Reshaping a nanobody against a bacterial DUF4904 protein

A phenylalanine on a helix of the target, a bacterial DUF4904 domain-containing protein, offers an aromatic surface to the binder, a 119-residue nanobody. Around it lie leucines and acidic side chains, with an arginine further along the site. Every structure and outcome here comes from computation, and none from experiment.

Target sequence: MNRDEMVSVAESYITGLGSGDFSDVPFAEDVSYESPLTPRLQGREAIDFLSGLFPLMRGSEILQHIVEGEYIASLFILHTPNGKTHVFDKFRVVQGKLKEINPYYDPTVLNEAVRSL

Starting nanobody: EVQLQESGGGLVQAGGSLRLSCAASGRTSPFLVDGWFRQAPGKEREFVAEIIFFASSTYYADSVKGRFTISRDNAKNTVYLQMNSLKPEDTAVYYCAAKDNLGPNGLYWGQGTQVTVSS

Backbone model:
Amino acid sequence: MNRDEMVSVAESYITGLGSGDFSDVPFAEDVSYESPLTPRLQGREAIDFLSGLFPLMRGSEILQHIVEGEYIASLFILHTPNGKTHVFDKFRVVQGKLKEINPYYDPTVLNEAVRSL
Amino acid sequence: EVQLQESGGGLVQAGGSLRLSCAASGRTSPFLVDGWFRQAPGKEREFVAEIIFFASSTYYADSVKGRFTISRDNAKNTVYLQMNSLKPEDTAVYYCAAKDNLGPNGLYWGQGTQVTVSS
């Protein structure tokens, strides 16, 4: 895949997360999600977990993409009612599909938004 | 259908310990937030503890800080409440709760388990 095609896949995910709509995201059937703060989730479990965050999402702002081979690292901002958080996310894109998602982030703003349980 | 089931309640003397468990069925993914609440007779249900999955963060009511610990076994999709140094004031029905999304329809409750602390 060329850089523009990889960037398009990553942006579909980042934009979808920020807007609360994954309809246009080409997830691989076996997509995986894992961060240092969460165990690994796969397939439907990963998508369901991420979709559960939608009520907090108030948009996203893409800052930078770095592409190397089948990997893309993206820096972006997620907006919530309680503020913004920066995310550095490693994606693996295979045959036009999003196969791996590995974010790095400070959970503080999201924790405060969630604690209204 | 998602269901939460508490276990581990019972009668214990003041100063004793209990460990409550909350097992989830009908869902294999972790919840975004798991928590414990309690309700004593004639009182409103009150927050006890919560654990936030994506941050591995825990929070406690002031009345239980340092005595209770919430934890999670993701492989078993089970949440625990370790209750140490129990007091008669901890006597209540304990409910687990969980959210699978952060909107109004994402909240689930267990049926409750009785904890009775004798003096």

Numbering runs sequentially along each chain, without an antibody numbering scheme. Initially, the binder's Phe53 and Phe54 rest on that phenylalanine, target Phe49, while binder Glu50 forms a salt bridge with target Arg115. Each round alters the incumbent, the best design so far.

Round 1. Once Leu32 to Val in CDR1 and Leu102 to Glu in CDR3 are in the sequence, predicted affinity is far lower. Binder Leu32 has no lasting contact, but Leu102 lies against target Leu53, Pro55, Leu56 and Val114. A charge may suit that greasy patch poorly, though the variant cannot be placed reliably and neither substitution is tested alone. The starting design remains the incumbent.

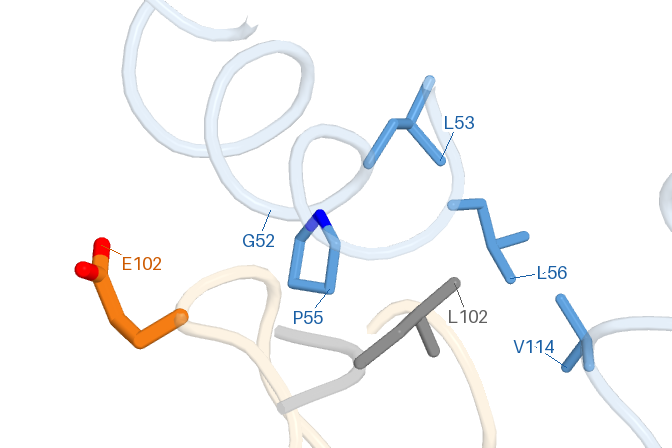
Leu102 to Glu, overlaid on the earlier pose near target Leu53, Pro55, Leu56 and Val114, with the old side chain gray, the new orange and target residues blue. These views use one predicted model apiece and draw its polar contacts as dashes; only those that persist from model to model count as bonds in the text.

Round 2. Calculations indicate that Thr28 to Lys in CDR1 is roughly neutral toward complex formation. The threonine makes no regular contact, and the lysine only grazes target Asp48, apparently too little for their opposite charges to matter. Thr28 stays.

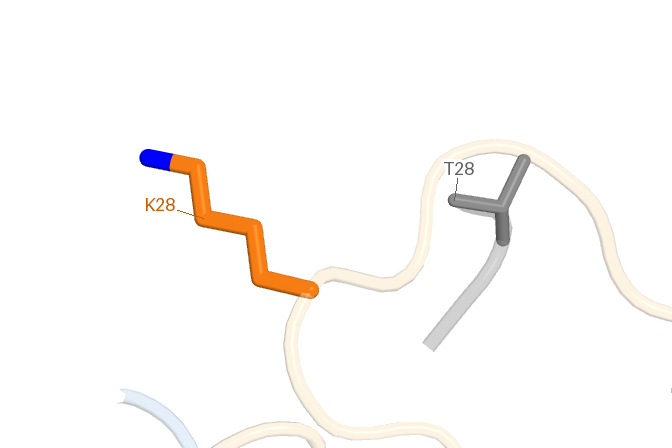
Thr28 to Lys, with no target residue close enough to draw.

Round 3. Adding Lys99 to Asn and Leu102 to Pro, both in CDR3, is expected to make binding much weaker. The incumbent's Lys99 leans on target Leu117, and its Leu102 covers the greasy patch. Asparagine shortens the reach and proline constrains the backbone, but without a dependable model of the complex, the cause is uncertain. Both are dropped.

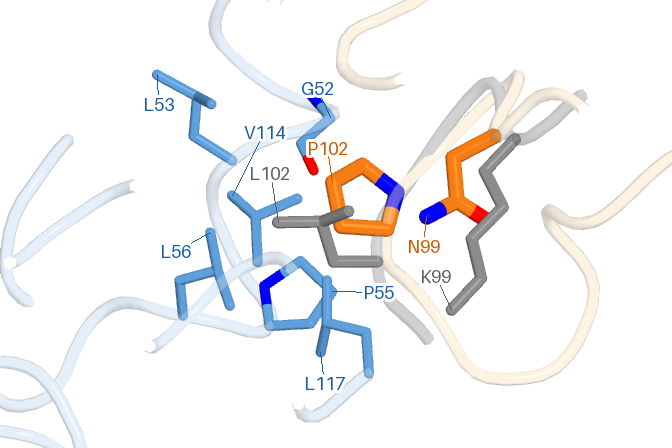
Lys99 to Asn and Leu102 to Pro, near target Leu53, Pro55, Leu56, Val114 and Leu117.

Round 4. Following Tyr59 to Asn in CDR2 and Leu102 to Thr, the binder is predicted to bind more weakly. Binder Tyr59 lies against target Arg115, a pairing that suits an aromatic ring. Both replacements offer less packing surface, but the variant's placement is unclear and their effects cannot be separated. The incumbent stands.

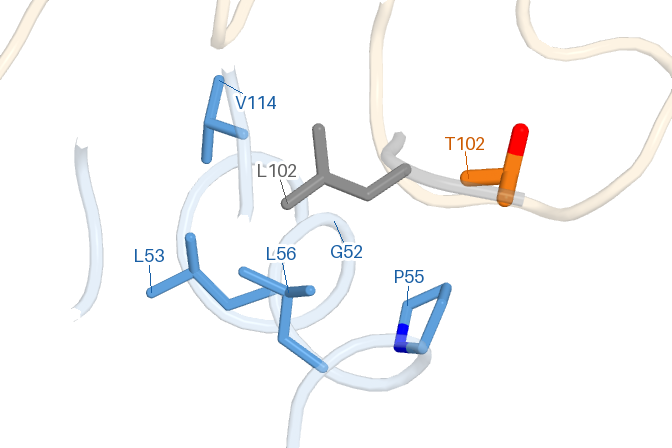
Leu102 to Thr, overlaid on the earlier pose near target Leu53, Pro55, Leu56 and Val114.

Round 5. Applied to the incumbent, Ser29 to Ala in CDR1 and Ser57 to Thr in CDR2 are about binding-neutral in the model. Unlike the serine, binder Ala29 touches target Leu41, Glu45 and Phe49, and its backbone hydrogen-bonds to Glu45. Thr57 preserves the hydroxyl and the hydrogen bond to target Asn111. The added contacts bring no clear benefit, and neither substitution is kept.

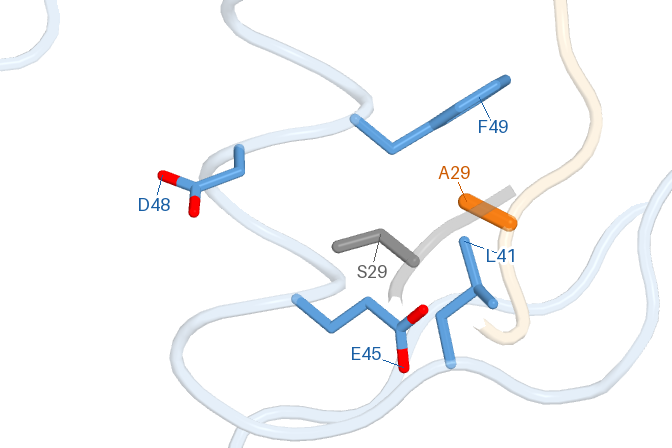
Ser29 to Ala, beside target Leu41, Glu45, Asp48 and Phe49.

Round 6. Where Asp100 to Glu is made in CDR3, computed affinity is essentially preserved. Neither acid holds a contact with the target, which probably explains the indifference, although binder Ser29 and Pro30 now meet target Asp48 and Phe49, respectively. Asp100 stays.

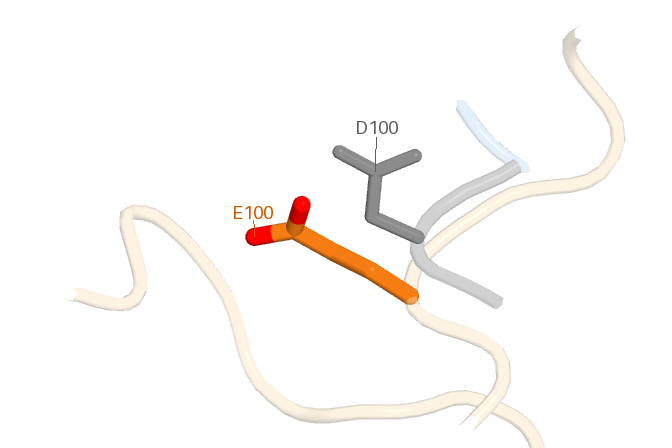
Asp100 to Glu, with no target residue within drawing range.

Round 7. With Phe54 to Ile in CDR2, predicted affinity is higher. The phenylalanine rests on target Thr38 and Phe49; the isoleucine meets Phe49, Leu53, Tyr105 and Leu110, and its backbone hydrogen-bonds to Tyr105. A compact, branched side chain seems to fit this hydrophobic hollow better than a flat ring. Binder Pro30 gains target Glu45 and Phe49, while binder Leu102 leaves target Pro55 and Leu56. This variant becomes the incumbent.

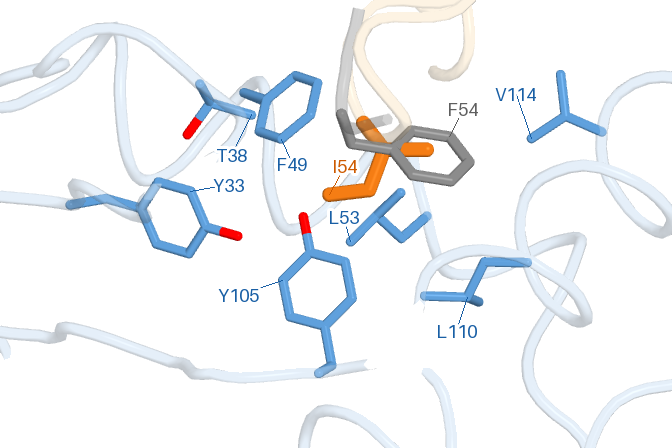
Phe54 to Ile, among target Thr38, Phe49, Leu53, Tyr105 and Leu110.

Round 8. Calculations suggest that Thr28 to Ala and Pro30 to Tyr, both in CDR1, disfavor complex formation. Binder position 28 merely brushes the target either way. Pro30 fits against target Leu41, Glu45 and Phe49, whereas tyrosine lies on Asp48 and Phe49. Losing the proline's fit is a plausible cause, though it is not isolated here. Neither is retained.

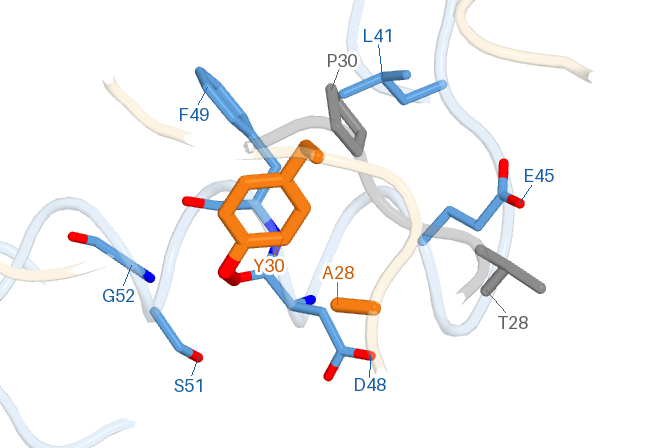
Thr28 to Ala and Pro30 to Tyr, near target Leu41, Glu45, Asp48 and Phe49.

Round 9. Putting Pro30 to Ser into the binder should, by prediction, make binding much weaker. Serine hydrogen-bonds to target Glu45 through both backbone and side chain, but gives up the packing on Leu41, Glu45 and Phe49. Binder Leu102 recovers contacts too, to no avail. Proline's nonpolar ring and stiff backbone appear to be worth more than the new bonds, and Pro30 stays.

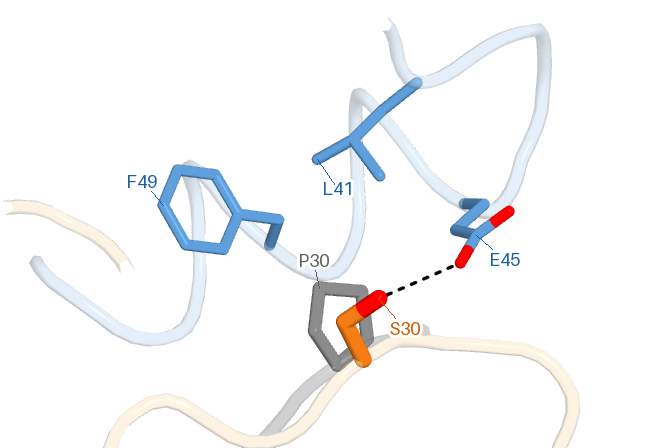
Pro30 to Ser, beside target Leu41, Glu45 and Phe49.

Round 10. After Ala55 to Gly in CDR2 and Asn101 to Ser in CDR3, the modelled binder holds the target more strongly. Ala55 touches target Asn111, whereas glycine, perhaps through its flexibility, pairs backbone to backbone with target Leu37. Asn101 rests on target Gly52; serine hydrogen-bonds to that residue's backbone and touches target Pro55. Binder Ile54 also reaches Leu37 and shifts its backbone bond from target Tyr105 to Asn111. The pair shares the credit and enters the incumbent.

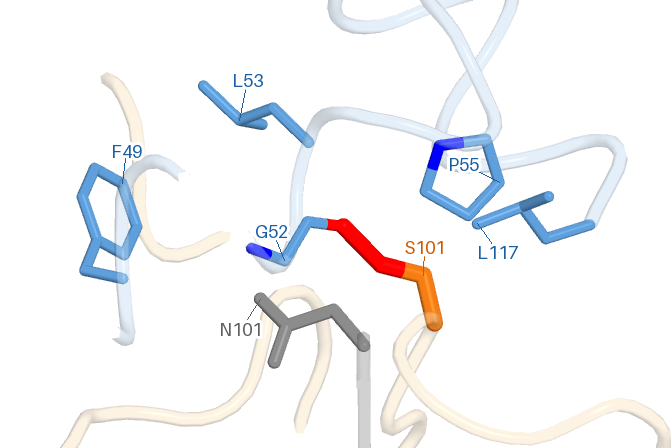
Asn101 to Ser, with target Gly52, Leu53 and Pro55 nearby.

Round 11. Applied to this incumbent, Pro30 to Ser strongly disfavors predicted binding. The proline here sits on target Leu41 and Phe49, and the serine variant has no trustworthy bound arrangement. The same result in a second background strengthens the case for proline, which remains.

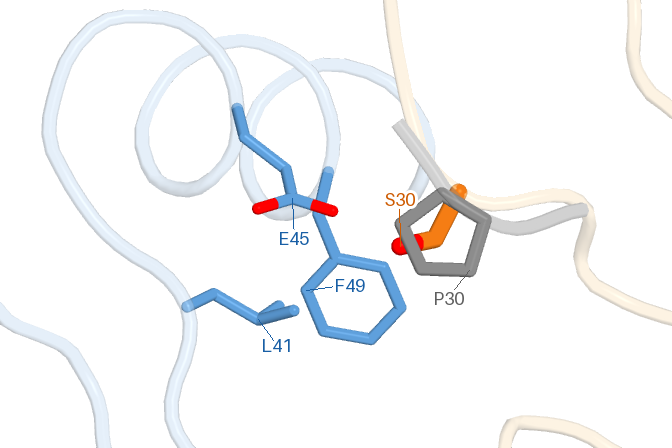
Pro30 to Ser, overlaid on the earlier pose by target Leu41, Glu45 and Phe49.

Round 12. When Ser101 to Asp is made, computed affinity falls steeply. Aspartate loses the hydrogen bond to target Gly52 and only skims Pro55, while binder Lys99 loses its bonds to the backbone of target Arg115 and Leu117. A negative charge is probably unwelcome against this uncharged stretch of helix. Ser101 is retained.

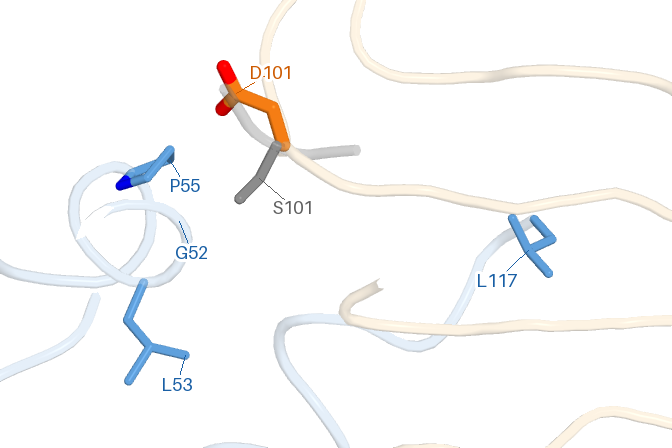
Ser101 to Asp, near target Gly52, Leu53, Pro55 and Leu117.

Round 13. Once Ile54 to Phe and Ser101 to Asp are both present, predicted affinity is far lower. The binder shifts on the target. Its Phe54 spreads over target Thr38, Pro39, Leu41 and Phe49, without isoleucine's Leu37 contact or backbone bond to Asn111, and Asp101 finds no stable partner. Aspartate alone is already costly, so the phenylalanine's share is unknown. Both are discarded.

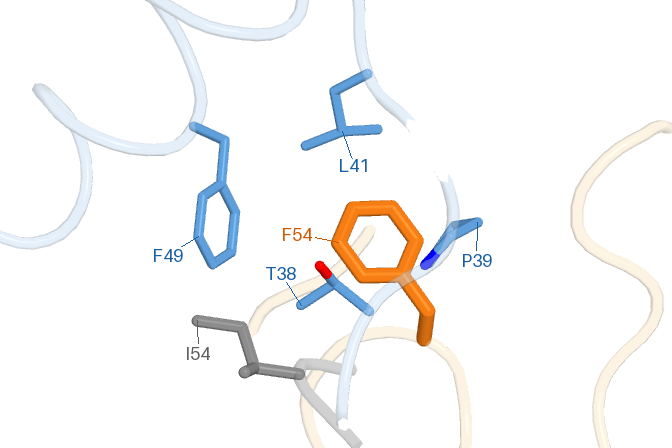
Ile54 to Phe, with the old binder overlaid on the new pose by target Thr38, Pro39, Leu41 and Phe49.

Round 14. Calculations show Lys99 to Asn heavily disfavoring complex formation. The lysine lies along target Leu117 and hydrogen-bonds to the backbone of Arg115 and Leu117. Asparagine is uncharged and presumably too short to do the same, and no convincing complex emerges. This substitution could by itself account for round 3. Lys99 stays.

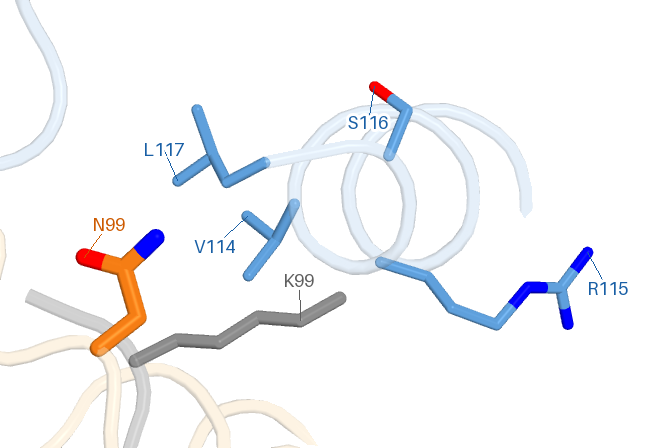
Lys99 to Asn, near target Val114, Arg115, Ser116 and Leu117.

Round 15. Adding Lys99 to Tyr is expected to weaken binding greatly. Again the variant cannot be positioned with confidence. Tyrosine has length but lacks lysine's flexibility and positive tip, suggesting that bulk alone cannot satisfy the target backbone around Arg115 and Leu117. The incumbent is unchanged.

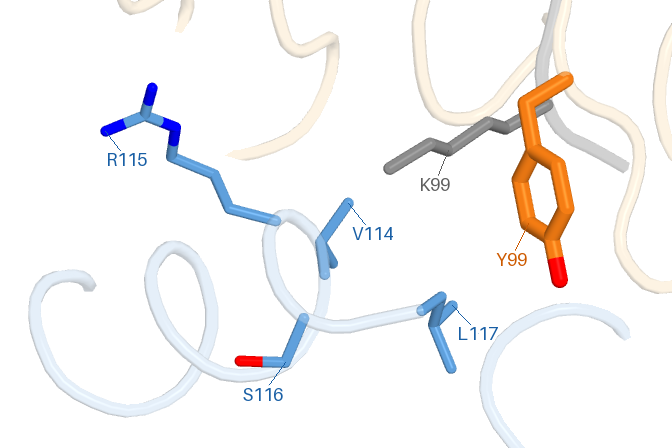
Lys99 to Tyr, near target Val114, Arg115, Ser116 and Leu117.

Round 16. Following Val33 to Ala in CDR1, the binder is predicted to bind more strongly. Both side chains only graze target Val114, so direct contact does not explain the gain. Binder Lys99 adds a hydrogen bond to the Val114 backbone, perhaps because alanine leaves it more room. Ala33 joins the incumbent.

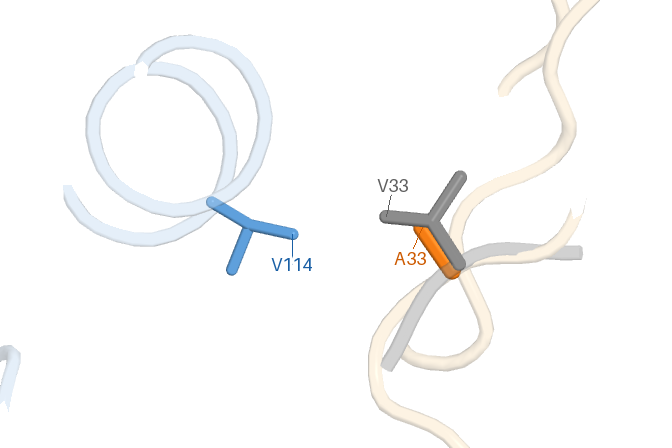
Val33 to Ala, beside target Val114.

Round 17. Made together, Ser29 to Arg and Leu102 to Ser favor binding in the model. Binder Ser29 touches target Glu45, Asp48 and Phe49; arginine stretches along Asp48, Phe49 and Gly52 and hydrogen-bonds to the Asp48 backbone. Its charge may suit this acidic edge. Binder Thr28 also bonds to Asp48, while Ser101 loses its bond to Gly52. Binder Leu102 by now touches only Gly52, so replacing it with a serine that makes no contact may cost little. Both are carried forward, their contributions unresolved.

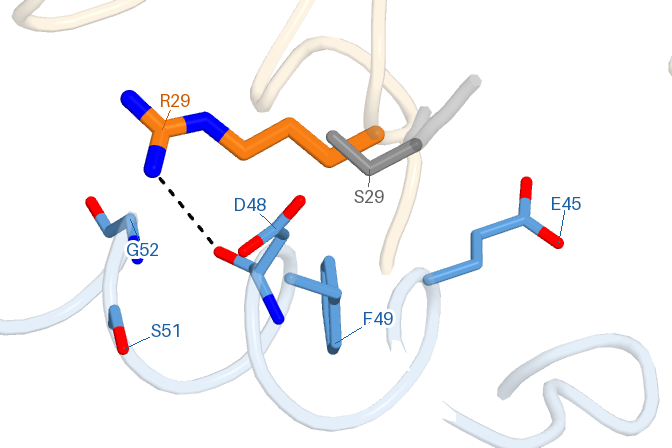
Ser29 to Arg, alongside target Glu45, Asp48, Phe49 and Gly52.

Round 18. Where Ser101 to Asn is made, computed affinity slips. Asparagine keeps the contact with target Pro55 and adds a hydrogen bond to the Gly52 backbone, but binder Thr28 loses its bond to target Asp48. The contacts do not clearly explain the decline; the smaller serine may simply fit better, and it stays.

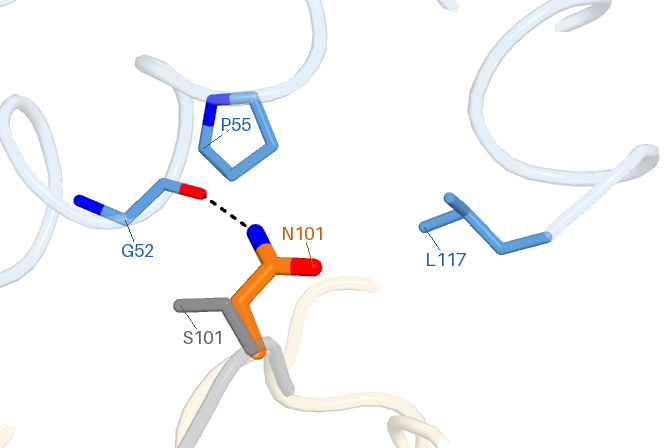
Ser101 to Asn, near target Gly52, Pro55 and Leu117.

The best design is the incumbent from round 17, carrying Ser29 to Arg, Val33 to Ala, Phe54 to Ile, Ala55 to Gly, Asn101 to Ser and Leu102 to Ser. It is predicted to bind far better than the start, with a confidently modelled interface.

Final nanobody: EVQLQESGGGLVQAGGSLRLSCAASGRTRPFLADGWFRQAPGKEREFVAEIIFIGSSTYYADSVKGRFTISRDNAKNTVYLQMNSLKPEDTAVYYCAAKDSSGPNGLYWGQGTQVTVSS

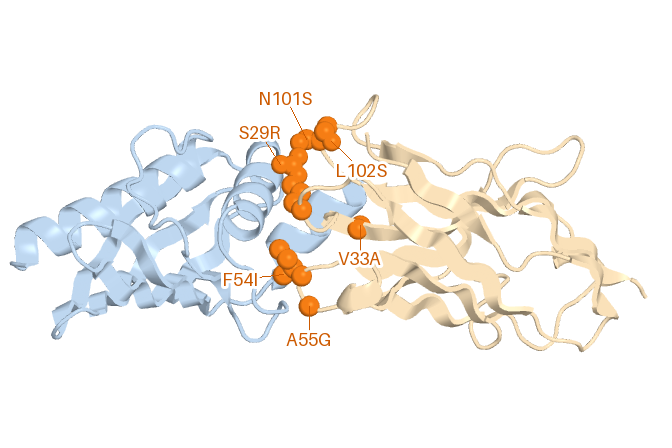
The whole final complex, target pale blue and binder pale orange, with side chains that differ from the start as orange spheres.

Against this target, the predictions favor nonpolar cover for Phe49, supplied by binder Pro30, Phe53 and a branched Ile54. They favor a long, positive Lys99 reaching the target backbone at Val114, Arg115 and Leu117, a small Ala33, and a small, uncharged Ser101 against target Pro55. Binder Arg29 along target Asp48 and Gly55 against target Leu37 belong to the preferred design, though each arrives with a partner substitution. Binder Glu50 and Tyr59 flank target Arg115, and Ile52 rests on target Asn111 and Val114; none is tested alone.

The predictions argue against serine at binder position 30, asparagine or tyrosine at 99, and aspartate or, less sharply, asparagine at 101. They also discourage trading a well-packed side chain for extra hydrogen bonds.